User: The target is an HTH TetR-type domain-containing protein from Chryseobacterium.

Target sequence: MARNVEFSEERAIDKAMEVFWTNGYTATSMRDLTDAMRINSSSLYNTIGDKHTLFIRCLEKYTEQRQQRFLELTQGQASALEQLKDLIKVVTLSIDQTPAACMAIKASFEMAERDPQIHSILKTDAEFSYNQVRGLLERAIAEGQLHNDLDMEATAHYIVNSFTGWYEMYILNKDKKQIQKMGDFLIKTLL

Starting binder: SLSDLSASELDDLADAAMEAFIASRRKRRAAGDDDDDPSPEERFLLGMIDKFWDQAFDAEEEEEQ

Computed backbone of the complex, before any changes:
Amino acid sequence: MARNVEFSEERAIDKAMEVFWTNGYTATSMRDLTDAMRINSSSLYNTIGDKHTLFIRCLEKYTEQRQQRFLELTQGQASALEQLKDLIKVVTLSIDQTPAACMAIKASFEMAERDPQIHSILKTDAEFSYNQVRGLLERAIAEGQLHNDLDMEATAHYIVNSFTGWYEMYILNKDKKQIQKMGDFLIKTLL
Amino acid sequence: SLSDLSASELDDLADAAMEAFIASRRKRRAAGDDDDDPSPEERFLLGMIDKFWDQAFDAEEEEEQ
Repeated sequence: MARNVEFSEERAIDKAMEVFWTNGYTATSMRDLTDAMRINSSSLYNTIGDKHTLFIRCLEKYTEQRQQRFLELTQGQASALEQLKDLIKVVTLSIDQTPAACMAIKASFEMAERDPQIHSILKTDAEFSYNQVRGLLERAIAEGQLHNDLDMEATAHYIVNSFTGWYEMYILNKDKKQIQKMGDFLIKTLL
Repeated sequence: SLSDLSASELDDLADAAMEAFIASRRKRRAAGDDDDDPSPEERFLLGMIDKFWDQAFDAEEEEEQ
């Protein structure tokens, strides 16, 4: 009666993801996970396995959802420049979200240097982001909205890497308008 | 008594019990026992894990006061 009548693995993974996103991998206990997922030790072992396996599933789900949302943003008839502006605005407008920042960025700092499997997932996710931004820059040039002397590789990396700094600055300053101004400045520098 | 342990100590006991459970599963699989059902000893370990977690929550509530 205090717990759900029906267990859903998908819902349980979403709860675990929120815990990992909030607390990070190292600081999350198995007890934290089972409490959030509303399962006992038998259900955890039979369904999920260990903490590392569960984290991998959560991280993969997070990155897949983020990638899908990016693809949806760039569908439709808006110009490539408008789609690029919208991408930047998704980050700046949601900068005060809870849990804070991006789970993939947080996992990169905590784990990627020492965990080859986490490193591989996050590298693939970073490459996806770079390729999508680069594709928008190439289209914007072809559409006549950006100059063709733009260093597309450096610019795409700069845009993607800027988000990490914006998440950090928001955590430190709690000033959403400051972050929005940084996004506006980035767009201005492209023009 | 378990009521004297901190939440951190109870979490350590739960972790140790989980390691013992996983080791038992591995040993059984290596010996050709592919039965997915836990043994009586494995069921006991799972029960202790749940008990340690329940008591760790109680200990946390006392520490927060």

How does this design sit on the target?

Expert: The model cannot place it reliably. It is a 65-residue minibinder with two helices joined by a loop. All structures and binding changes described here come from computation, not from measurement. Each candidate is built on and compared with the best design so far, called the reference.

User: What does F21A do?

Expert: F21A is predicted to boost binding. The binder now takes a defined position, with A21 in helix 1 resting against the target's Y45. A small methyl group may let the helix approach that ring where phenylalanine was too bulky. This candidate becomes the reference.

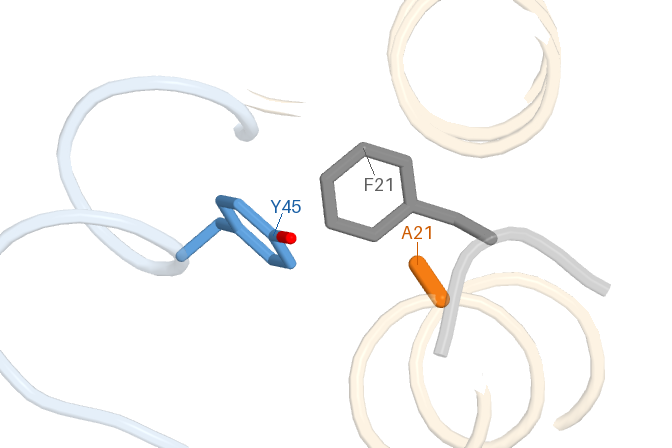
F21A beside target Y45, with the old side chain gray, the new one orange and target residues blue. These views use one predicted model apiece and draw its polar contacts as dashes; the description keeps to bonds found in a majority of the models.

User: And E60D?

Expert: It is predicted to be tolerated, with essentially no change. Both acids form a salt bridge from helix 2 to the target's R31, so the shorter one apparently still reaches. The reference keeps E60.

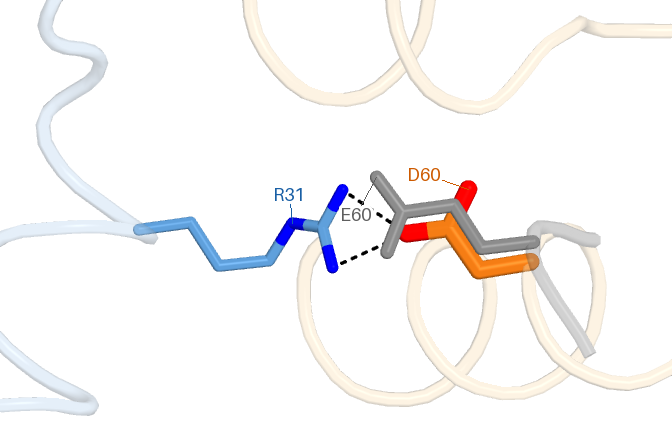
E60D beside target R31.

User: What about D50H?

Expert: Predicted affinity falls. The binder's D50, in helix 2, hydrogen-bonds to the side chain and backbone of target S41, and with histidine the placement becomes uncertain. The larger, mostly neutral ring probably cannot reproduce the carboxylate's bonds. Aspartate stays.

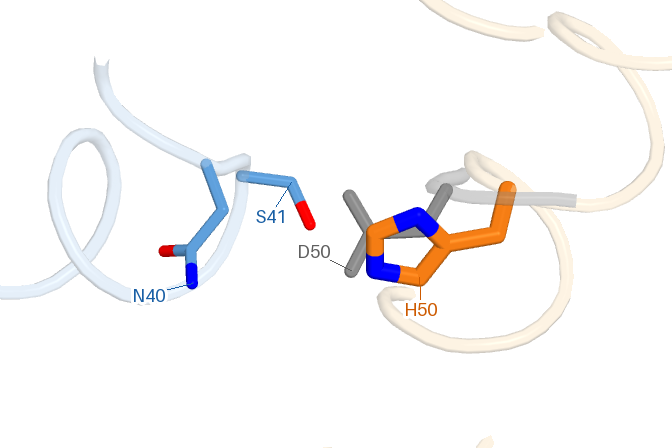
D50H with target N40 and S41.

User: How does I22V+W53M fare?

Expert: It is predicted to bind much more tightly. In helix 1, V22 keeps isoleucine's contacts with target G49 and D50 and adds Y45. In helix 2, M53 retains target M30, R31 and T34 but gives up tryptophan's N40 and S41.

Elsewhere, binder D15 gains a salt bridge to target K51, binder M18 shifts from target L44 to D50, and binder L46 leaves target S41. Smaller side chains may let the helices settle better, though neither substitution can be credited alone. Both are carried forward.

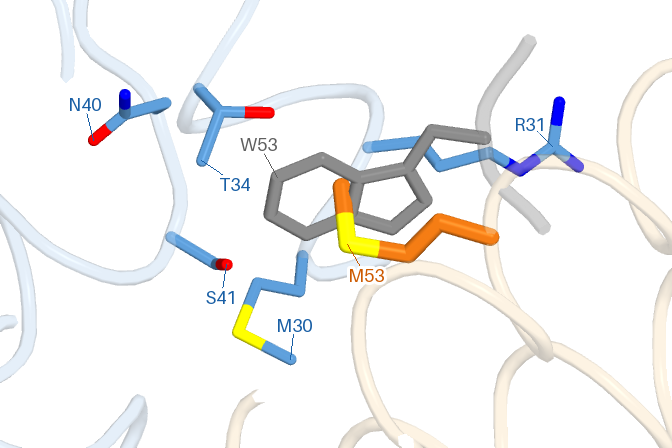
W53M with target M30, R31, T34, N40 and S41.

User: What happens with D11Y+A14E+V22A+E60D?

Expert: Predicted affinity falls sharply, and no reliable arrangement emerges. In the reference, D11 in helix 1 lies against target S29 and pairs with R31, a salt bridge tyrosine cannot make. A14E puts charge near the target's nonpolar M30, while V22A trims a packing side chain. Any of these could contribute, and none of the four is kept.

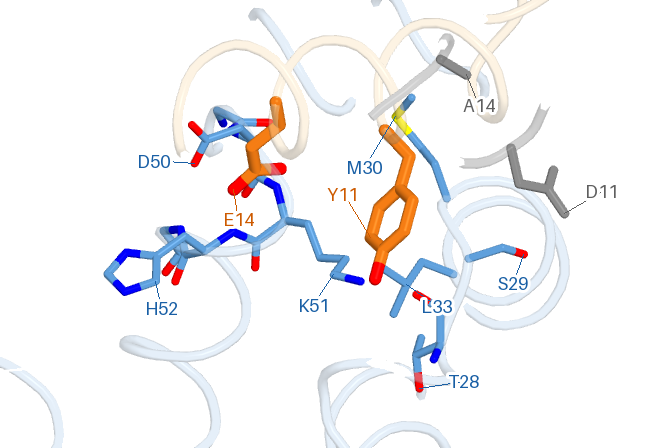
D11Y and A14E overlaid on the reference pose, near target S29, M30 and K51.

User: And E19M+A21P+L46F+E60R?

Expert: By the model, this candidate is far less likely to bind, and its position is unresolved. Binder E19 only grazes target D50, but A21 and L46 both meet target Y45. Proline may distort helix 1, phenylalanine may crowd that tyrosine, and E60R replaces the acid facing target R31 with a like charge. The reference stands.

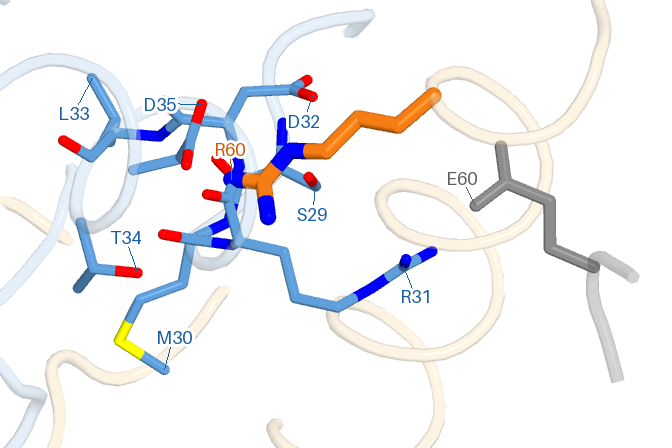
E60R overlaid on the reference pose, near target R31, D32 and D35.

User: What does D11L+M18R give?

Expert: The pair is predicted to be severely damaging, leaving no dependable placement. Leucine cannot form the salt bridge to target R31. Binder M18, in helix 1, nestles among target M30, S41, Y45 and D50, where a charged arginine may be costly to bury. Both are dropped.

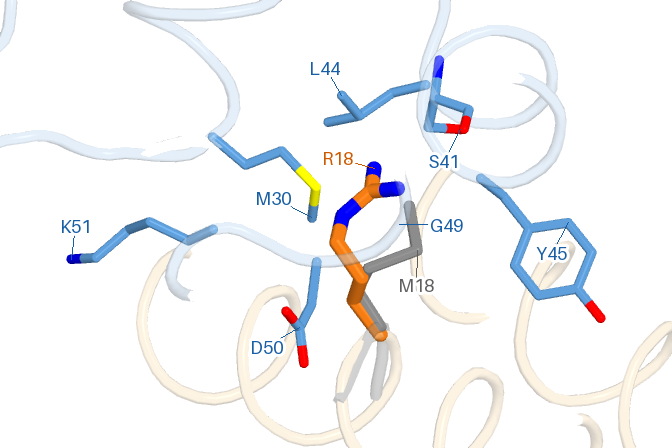
M18R overlaid on the reference pose, among target M30, S41, Y45 and D50.

User: How about D11H+I49T?

Expert: It is predicted to diminish binding greatly, again without a settled complex. Histidine removes the negative charge facing target R31, and threonine makes helix 2 more polar where I49 leans on target M30. Either loss could matter, and the reference is unchanged.

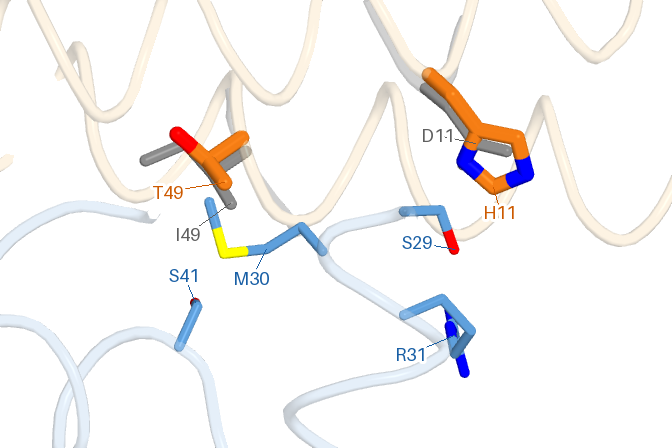
D11H and I49T with target S29, M30, R31 and S41.

User: And E19P+R26K+L46V+D50I?

Expert: Predicted affinity falls steeply, and the model cannot seat the binder. In the reference, R26 hydrogen-bonds to target T53, L46 touches target Y45, and binder D50 bonds to target S41. Isoleucine cannot make that last bond, and proline may also disrupt helix 1. The set is discarded.

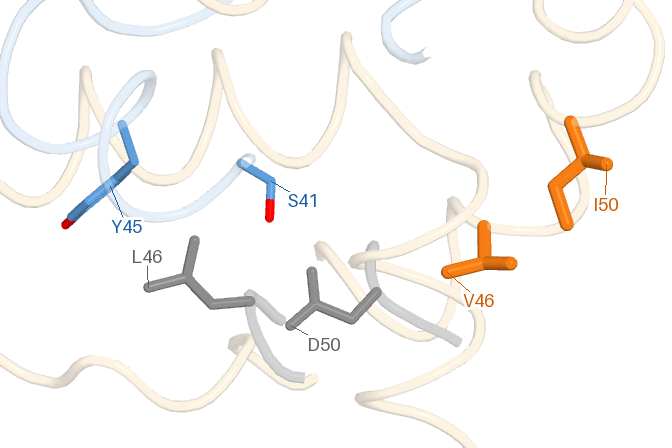
L46V and D50I overlaid on the reference pose, near target S41 and Y45.

User: What comes of E19S+L46A?

Expert: This candidate is predicted to bind much more weakly. Serine turns a glancing contact with target D50 into a hydrogen bond, but A46 no longer reaches target Y45, and binder P38 loses that ring too. The lost nonpolar packing seems the likelier cause. The pair is not adopted.

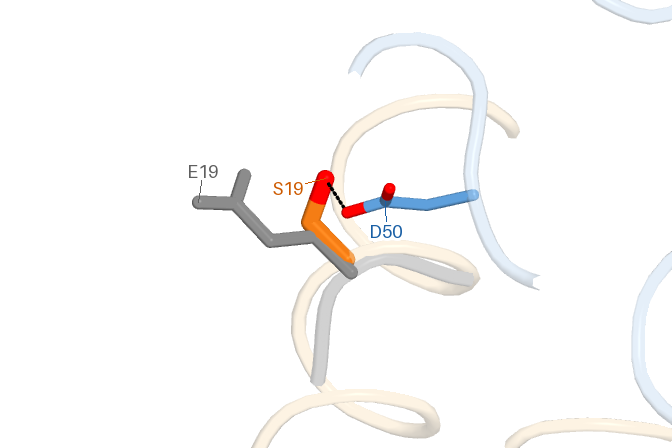
E19S beside target D50.

User: And S8E+D15E+E19S+A59K?

Expert: Predicted affinity rises. The longer E15 keeps the salt bridge from helix 1 to target K51 and now also packs against it, while S19 again hydrogen-bonds to target D50. Binder positions 8 and 59 make no lasting contact before or after. The credit is shared, but serine's presence here further implicates L46A in the previous loss. All four enter the reference.

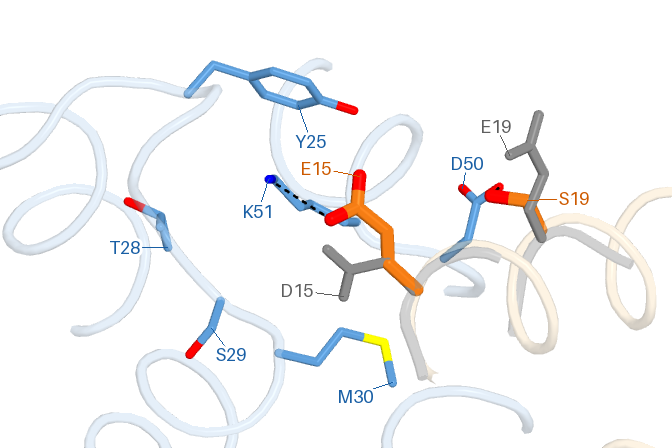
D15E and E19S with target residues including D50 and K51.

User: What about D11E+A21S+R26K+I49V?

Expert: Together they are predicted to diminish binding strongly. E11 still touches target S29 but loses the salt bridge to R31, so charge alone seems insufficient there. K26 loses arginine's bond to target T53. S21 adds a backbone hydrogen bond to target Y45, and V49 brushes target M30 and S41 as isoleucine does. Target R31 also trades binder A56 for F57. The reference holds.

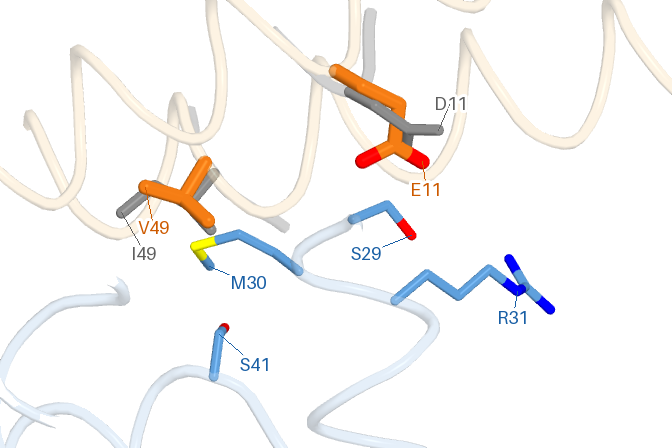
D11E and I49V with target S29, M30, R31 and S41.

User: How does A7I+F57Y do?

Expert: It is predicted to be advantageous. F57, in helix 2, only skims target R31, whereas Y57 lies against R31 and D35 and hydrogen-bonds to the latter. Binder position 7 stays at the fringe of target R31. The added hydroxyl is a plausible explanation, although F57Y is not tested alone. Both join the reference.

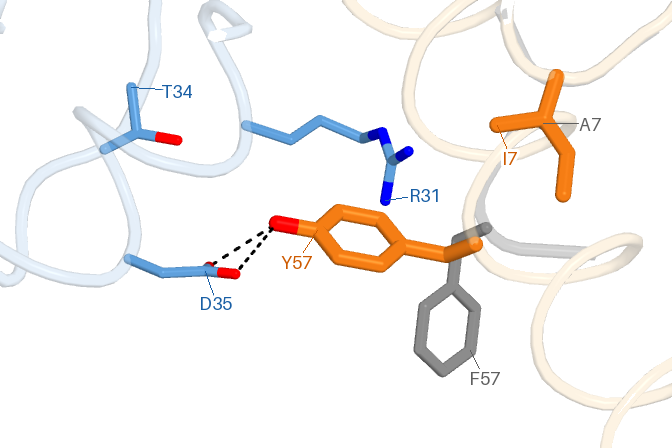
F57Y and A7I with target R31, T34 and D35.

User: And S19Y+V22E?

Expert: The model rates it less likely to bind. Y19 loses serine's hydrogen bond to target D50. E22 gives up target Y45 and G49 and remains against that same aspartate, where like charges may repel. New contacts appear, from binder A21 and E42 to target Y45 and from binder M53 to target T34, but apparently do not compensate. Neither substitution is kept.

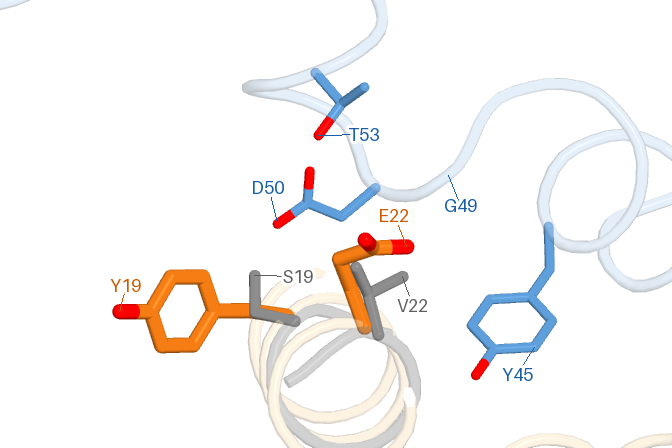
V22E and S19Y with target Y45, G49, D50 and T53.

User: What does A16I+D35S+R43Q+I49V do?

Expert: Predicted affinity is about level. Binder positions 16 in helix 1, 35 in the loop and 43 in helix 2 have no persistent target contact either way, and position 49 keeps its light touch on target M30 and S41. This suggests I49V contributed little to the earlier loss. The reference stays as it is.

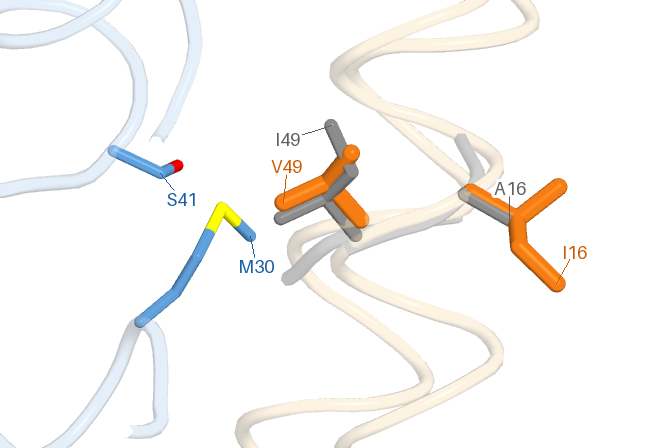
I49V and A16I with target M30 and S41.

User: How about A14M+M18Y+V22E+M53E?

Expert: It is predicted to bind more weakly. M14 reaches target R31 where alanine grazed M30, Y18 adds target L44, E53 still meets target R31, and A21 gains a backbone bond to target Y45. However, E22 again loses target Y45 and G49, S19 loses its bond to target D50, and Y57 stops packing against target D35. V22E is a recurring suspect, though not isolated. The candidate is set aside.

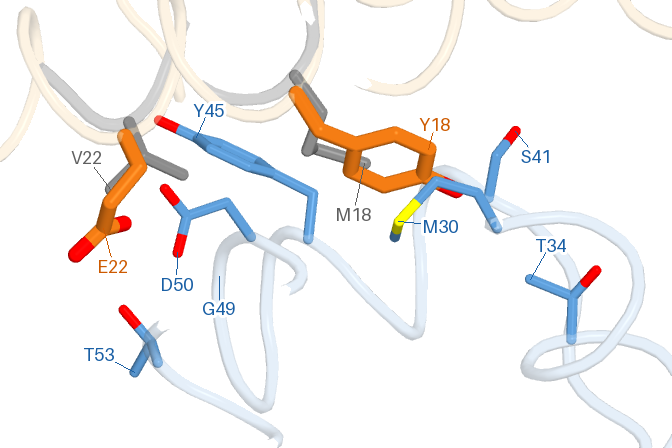
M18Y and V22E with target M30, S41, Y45, G49 and D50.

User: And R28I+M53W?

Expert: This pair is predicted to be very damaging. Position 28, in helix 1, makes no stable target contact with either residue. Methionine 53 by now touches only target R31, while tryptophan also covers M30, T34 and S41. Binder E15 gains target M30, and binder A21 and E42 gain contacts with target Y45. Yet binder R25 loses its bond to that tyrosine's backbone, and Y57 its packing on target D35. The bulky ring may displace the helices, so more contact need not mean a better fit. Neither is retained.

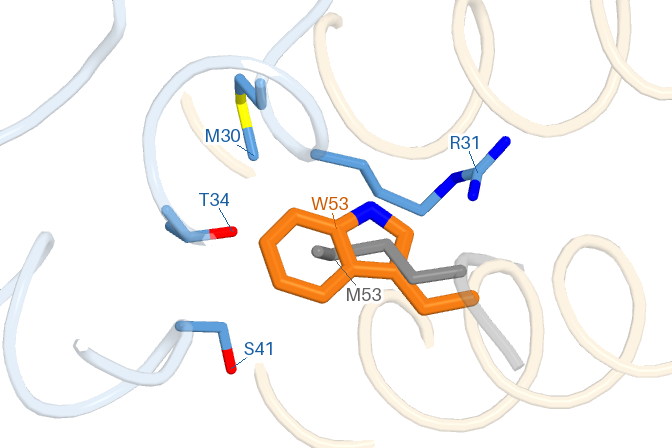
M53W with target M30, R31, T34 and S41.

User: Which design is best overall?

Expert: It carries A7I+S8E+D15E+E19S+F21A+I22V+W53M+F57Y+A59K, has a confidently modelled interface, and is predicted to bind far more tightly than the start.

Final sequence: SLSDLSIEELDDLAEAAMSAAVASRRKRRAAGDDDDDPSPEERFLLGMIDKFMDQAYDKEEEEEQ

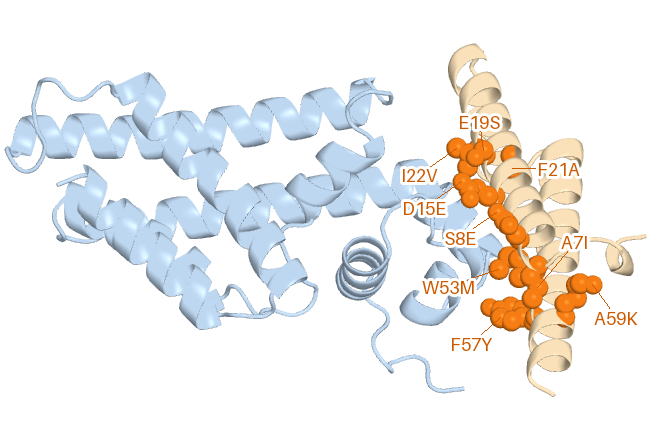
The final complex, with the target pale blue, the binder pale orange and side chains that differ from the start as orange spheres.

User: What does this target want from a binder?

Expert: The predictions favor nonpolar side chains of modest size around target Y45: the binder's M18, A21, V22 and L46. At target R31, they favor the acids D11 and E60, with packing from M53, A56 and Y57, while E15 pairs with target K51. Hydrogen bonds complete the interface, running from binder to target as S19 to D50, R25 and E42 to Y45, R26 to T53, D50 to S41, and Y57 to D35.

On the binder, they argue against large rings at 21 and 53, an acid at 22, prolines in helix 1, and replacing D11, R26, L46 or D50. Only F21A, E60D and D50H are assessed singly, so the other preferences are inferences from combined substitutions.